Researcher: The target is an AMP-dependent synthetase and ligase from Enterobacteriaceae, possibly one domain of it: MESLPGRKKDIIVRGGENISSREVEDILLQHPKIHDACVVAMPDERLGERSCAYVVLKAPHHSLSLEEVVAFFSRKRVAKYKYPEHIVVIEKLPRTASGKIQKFLLRKDIMRRLTQDVCE

The starting design is a 64-residue minibinder: QHMFVINKRNKILYFLHDDRPFVMSPEMSLKESAKKIREAAKNDPDAMAEFEKGLKEYLKVLAQ

Predicted starting complex, target first:
């Protein structure tokens, strides 16, 4: 069942806390507005890493705010250190022909956004 | 896989190696930050070369 426990690419290291990106993605997918989700690490001066959630919405909704996501995680009784701290709404996640999400492309996108100060 | 970017407004260097992001800033020890990144990239000459290029550019930004 577990594919590869302890794989570095599935773990976000936020200060002294390890966050499973898969756990956060699974919670996000329960949100009524979210069609698809992928969580990746972004750099942080103080914490080393913070979580960034890329989401695809189910319908042409106006938006999904970080506040809405935080409220959802709070209602699910998720530990606060696991909450996404940035959210990016996109039209689709990059996938291979077999359907696997190409997380490296999202990691590169984060780096580009950091030069523009566009991540929340 | 690897890349660097520099935000010249806040003078922060960001470096991505494999699936890990790294950061350098004026609020941090440059020596310790560089040590962490060099350790992460030690067996990846292309990533190491990319970091050293980024660090050289970053030091120019700090000198402004």
């Amino acid at each position: 069942m577990e594919s590869l426990p302890g794989r570095k690419k599935d773990i976000i290291v936020r200060g002294g806390e390890n966050i499973s990106s898969r756990e956060v993605e699974d919670i996000l997918l329960q949100h009524p507005k979210i069609h698809d989700a992928c969580v990746v690490a972004m750099p942080d001066e103080r914490l080393g890493e913070r979580s960034c959630a890329y989401v695809v919405l189910k319908a042409p909704h106006h938006s999904l705010s970080l506040e809405e996501v935080v409220a959802f995680f709070s209602r699910k009784r998720v530990a606060k250190y696991k909450y996404p701290e940035h959210i990016v709404v996109i039209e689709k996640l990059p996938r291979t022909a077999s359907g696997k999400i190409q997380k490296f492309l999202l990691r590169k996108d984060i780096m580009r956004r950091l030069t523009q100060d566009v991540c929340e | 896989q690897h890349m660097f970017v520099i935000n010249k407004r806040n003078k922060i260097l960001y470096f991505l190696h494999d699936d890990r992001p790294f950061v350098m800033s004026p609020e941090m020890s440059l020596k310790e930050s560089a040590k962490k990144i060099r350790e992460a990239a030690k067996n990846d000459p292309d990533a190491m070369a990319e970091f050293e290029k980024g660090l050289k550019e970053y030091l120019k930004v700090l000198a402004q």

What does the site look like?

Modeller: The target offers a helical face running from F104 to T115, a strand and loop from A41 to E49, and a patch around K8, K9 and I11. The binder meets them with three strands and nearby loops. None of these binders has been made or assayed, so structures and outcomes alike are computed.

Researcher: How does the mutant with M3->A, F15->L and D19->L fare?

Modeller: It scores far below the start, which remains the running best. Binder M3, in the first strand, originally rests on target K108 and M111, and loop residue D19 on target K9 and R107, while F15 only grazes target M111. The mutant has no reliable pose, so the cause is unclear.

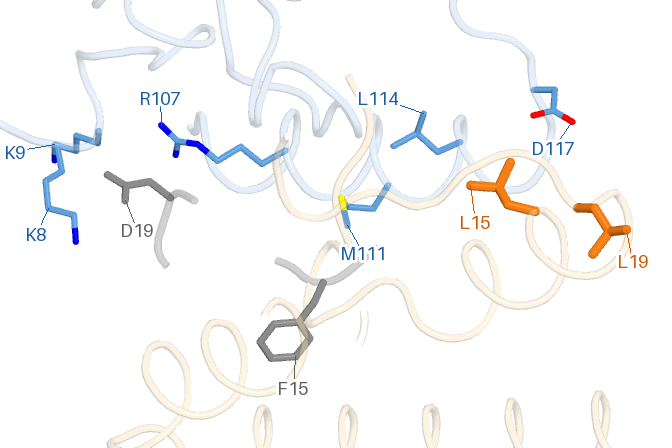
D19->L and F15->L laid onto the earlier pose near target K9, R107 and M111, with old side chains gray, new ones orange and target residues blue. Only one of the repeated predictions is pictured each time, with dashes for its possible hydrogen bonds; a bond that most other predictions lack is treated as absent in the text.

Researcher: And Q1->N, I6->Y and F15->M?

Modeller: Together they are predicted to impair binding severely. In the start, binder Q1 lies against target F104, while I6 and F15 hardly reach the target. The mutant cannot be placed with confidence, and no single replacement can be blamed.

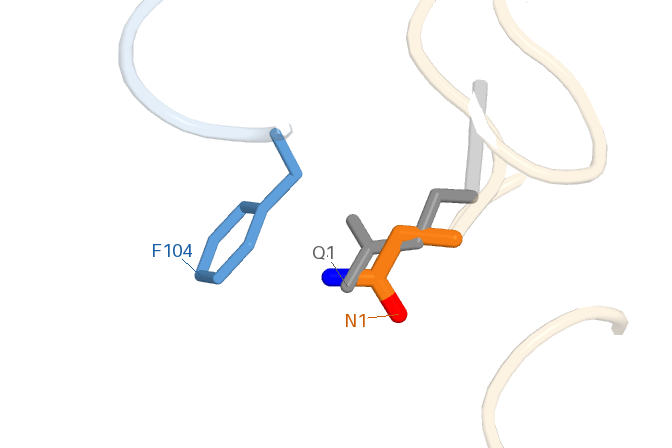
Binder Q1->N beside target F104.

Researcher: What about V5->T, N10->D and D18->L?

Modeller: That mutant comes out behind in the prediction. Binder V5 originally sits against target M111 and T115, and threonine makes it more polar at similar size. The two loop positions have little or no contact to lose, but an uncertain pose leaves the reason open.

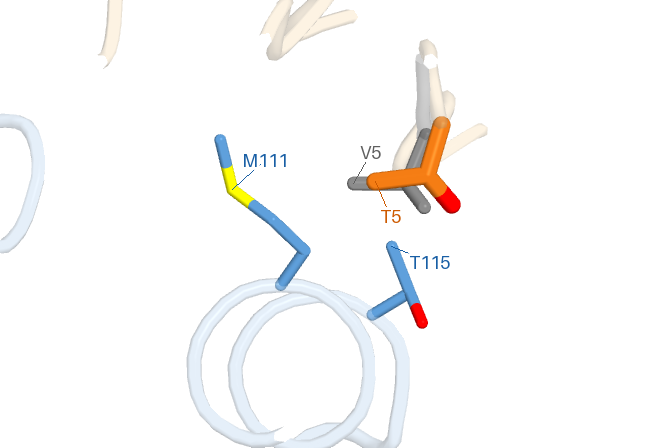
Binder V5->T with target M111 and T115.

Researcher: Suppose V5->S comes with Y14->A and D19->P.

Modeller: The set is predicted to be strongly deleterious. Alanine removes the second-strand ring that lies on target P43, M111 and L114, serine trims a hydrophobic contact, and proline constrains a loop. Any could matter, and no dependable pose emerges.

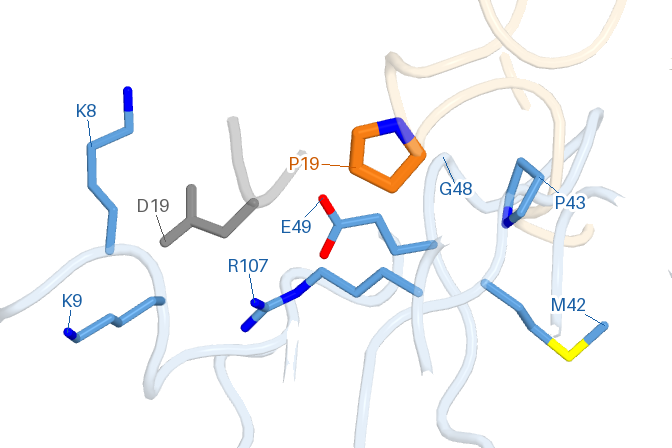
D19->P laid onto the earlier pose near target K8, K9 and R107.

Researcher: How about Y14->V, F15->I and R20->W?

Modeller: This scores far below the running best. Binder R20, in the third strand, normally hydrogen-bonds to the backbone of target K8 and I11 and forms a salt bridge with target E49. Tryptophan lacks that charge, although the lost Y14 ring may also contribute. The pose is unresolved.

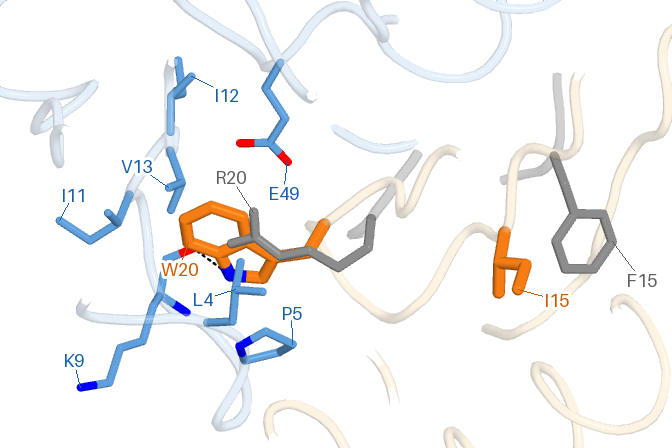
R20->W and F15->I with target K9, I11, V13 and E49.

Researcher: What does P21->W do alone?

Modeller: It is predicted to improve binding greatly and becomes the running best. The third-strand proline touches target A41, M42, P43 and E49. Tryptophan keeps those contacts and reaches target I110, M111 and L114. It also hydrogen-bonds to the backbone of target A41 and, through its own backbone, to target E49. The large ring probably fills the space between the target's strand and helix, and unlike proline, tryptophan has NH groups to donate.

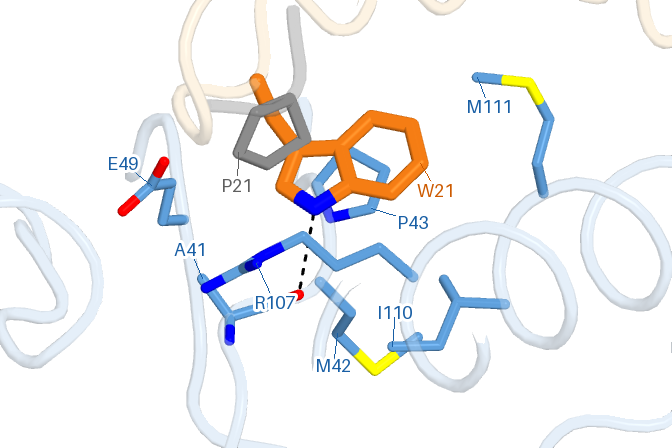
P21->W among target A41, P43, E49, I110 and M111.

Researcher: With W21 carried forward, what of L16->E, D18->S and S25->D?

Modeller: They come out far behind in the prediction. Binder E16 trades leucine's packing on target R107 for a salt bridge, but S18 loses the bridge that D18 now makes with target K8. Binder D25 gives up serine's hydrogen bond to target E45, and may repel that acid.

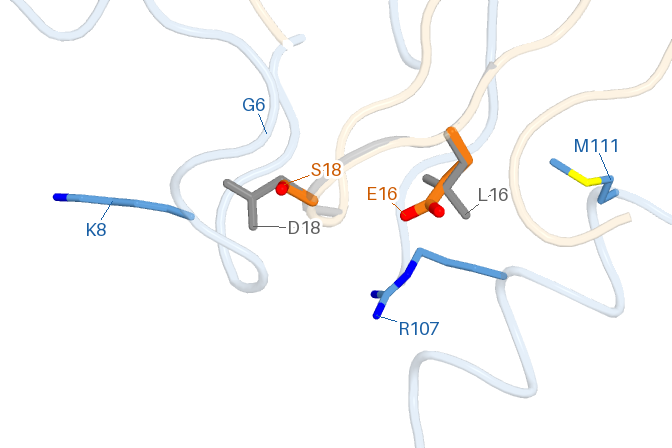
L16->E and D18->S near target K8, R107 and M111.

Researcher: And Y14->F by itself?

Modeller: It scores below the running best. Either ring rests on target P43 and L114, so the contacts do not explain the apparent value of the hydroxyl.

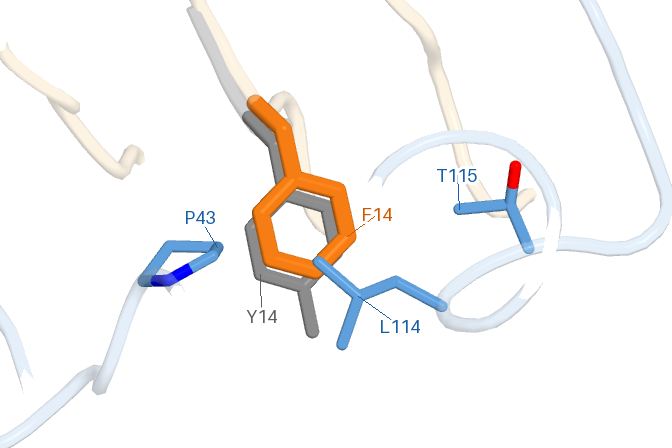
Y14->F beside target P43, L114 and T115.

Researcher: What happens with F4->L, R20->K and M28->E?

Modeller: They are predicted to impair binding sharply. Binder positions 4 and 28 stay marginal to the interface. K20 keeps the hydrogen bond to the backbone of target I11 but loses target K8, V13 and E49. Lysine's single amine probably cannot span the partners that arginine's broad guanidinium group reaches.

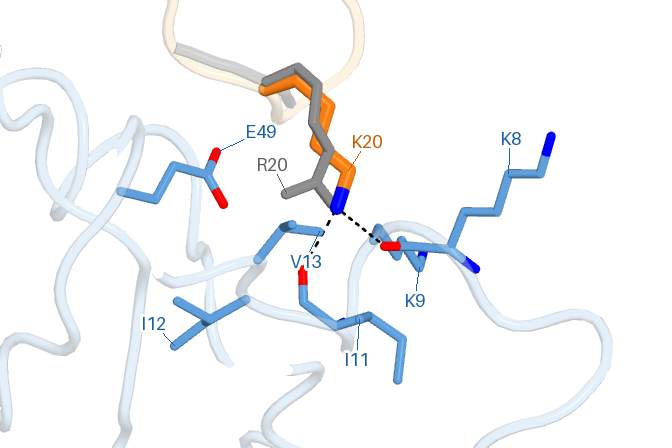
R20->K with target K8, I11, V13 and E49.

Researcher: What if R20->K comes with Y14->F and E27->Q instead?

Modeller: That also scores far below the running best. Here binder K20 holds the salt bridge to target E49 but loses the backbone bonds, which fits the same inference. Q27 settles against target E45. Since Y14->F is unfavorable alone, lysine cannot take all the blame.

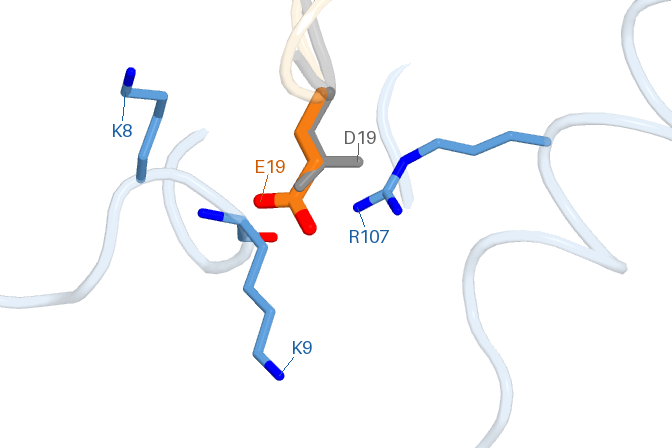
Binder D19->E near target K8, K9 and R107.

Researcher: Taking D19->E on its own, how does it compare?

Modeller: It is predicted to be neutral and is not kept. The longer acid still lies against target K9 and R107, exchanging a salt bridge with R107 for a hydrogen bond to the backbone of K9, apparently an even trade.

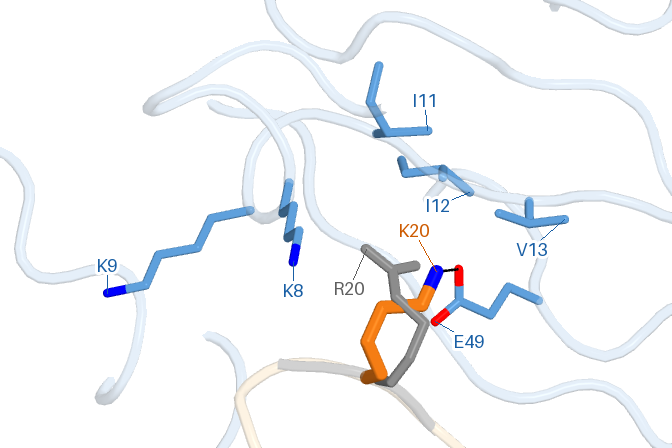
R20->K, from the mutant with Y14->F and E27->Q, near target K8, I11 and E49.

Researcher: And D19->E with F4->I and the binder's A41->V?

Modeller: This scores level with the running best, which stays. Binder E19 keeps the packing on target K9 and R107 without the salt bridge. I4 only brushes target M111, and V41, in the binder's helix, makes no lasting target contact.

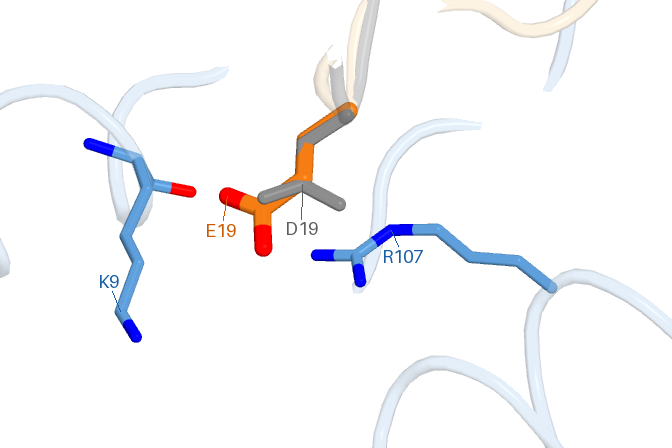
D19->E beside target K9 and R107.

Researcher: How do R9->D, L16->P and R20->Y fare?

Modeller: They are predicted to be highly deleterious. Proline probably disturbs the second strand where binder L16 meets target R107, and tyrosine cannot replace R20's salt bridge to target E49. With no trustworthy pose, both remain inferences.

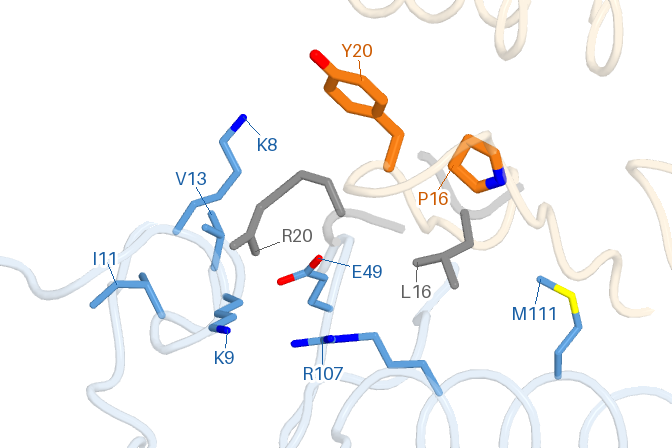
R20->Y and L16->P laid onto the earlier pose near target I11, E49 and R107.

Researcher: What about M3->F, N7->T and R20->V?

Modeller: The mutant falls far behind in the prediction. It alters binder M3's packing on target K108 and M111, the asparagine that bonds to the backbone of target L114, and R20's polar network. Its placement is too uncertain to separate these effects.

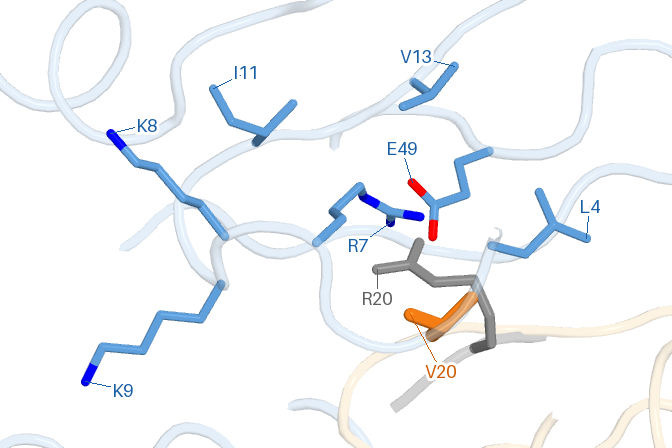
R20->V with target K8, I11, V13 and E49.

Researcher: And F4->V, D19->E and E27->K?

Modeller: This comes out ahead in the prediction, and all three replacements enter the running best. Binder V4 has no steady target contact, E19 keeps aspartate's contacts, and K27 only skims target E45. Y14 regains target M111 but loses target L114, as does N7. These contacts do not explain the gain, and D19->E alone is neutral.

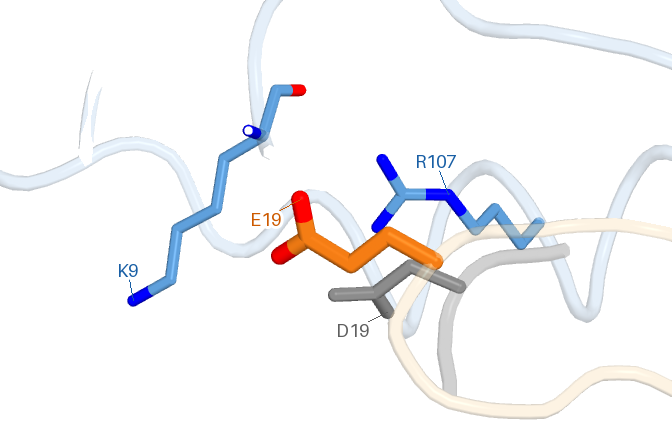
D19->E against target K9 and R107.

Researcher: From there, what do R9->M, R20->L and K27->L do?

Modeller: They score far below the new running best. All three remove positive charges, including those pairing binder R9 with target D117 and binder R20 with target E49. That plausibly hurts, though no reliable pose shows it.

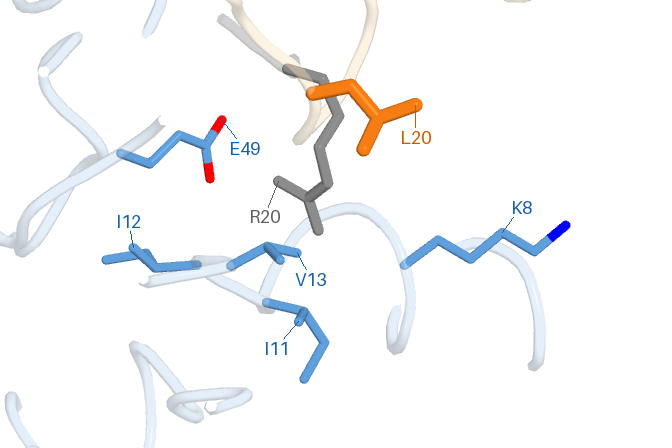
R20->L laid onto the earlier pose near target K8, I11, V13 and E49.

Researcher: How does W21->Y compare?

Modeller: It is predicted to be deleterious, so tryptophan stays. Tyrosine retains much of the packing and adds a hydrogen bond to the backbone of target R107, but loses both packing and hydrogen bonding with target E49. The larger indole seems to fit better than either tyrosine or proline.

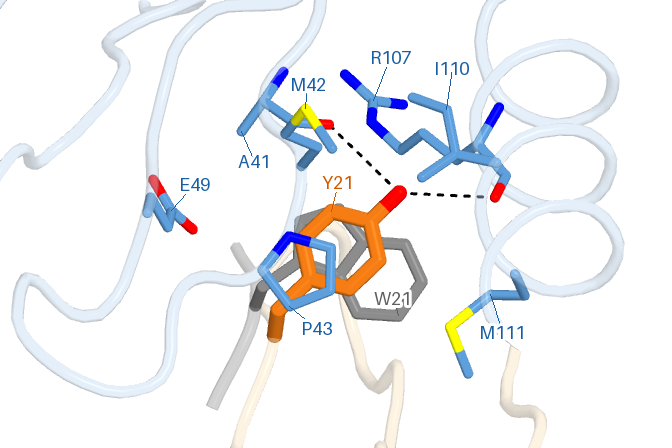
W21->Y among target A41, P43, E49, R107 and M111.

Researcher: And V5->G?

Modeller: It is predicted to be beneficial and is carried forward. Glycine gives up most of valine's contact with target M111. Meanwhile binder N7 and Y14 regain target L114, and D18 regains its salt bridge with target K8. Removing the side chain may let the strands settle differently. The earlier threonine and serine came with other replacements, so they do not test this.

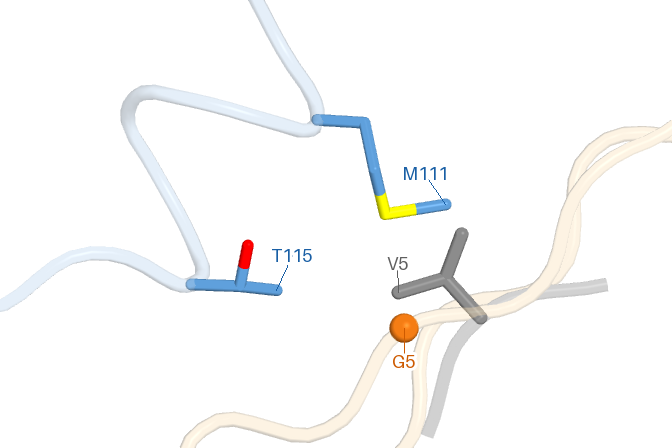
V5->G beside target M111 and T115.

Researcher: Which design ranks highest overall?

Modeller: The one carrying F4->V, V5->G, D19->E, P21->W and E27->K, which scores far above the start and has a confidently predicted interface: QHMVGINKRNKILYFLHDERWFVMSPKMSLKESAKKIREAAKNDPDAMAEFEKGLKEYLKVLAQ

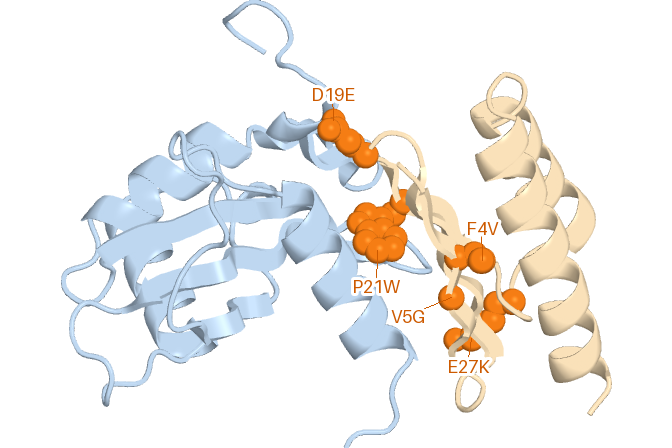
The final complex, with the target pale blue, the binder pale orange and side chains that differ from the start as orange spheres.

Researcher: What does this target want from a binder?

Modeller: The predictions favor tryptophan at binder position 21, bridging the target's A41 to P43 strand and its helix at I110 and M111. Beside it they favor arginine at 20, reaching target E49 and the backbone of K8 and I11, although that position never changes alone. Tyrosine is preferred to phenylalanine at 14, and glycine to valine at 5.

Around that core, hydrophobic binder M3 and L16 cover the target helix, D18 pairs with target K8, either acid suits position 19, and N7 and S25 hydrogen-bond to target L114 and E45, respectively. The predictions disfavor a smaller ring at 21 and, on evidence from combined replacements, losing R20, shrinking 3 or 14, or placing proline or acid at 16 or acid at 25.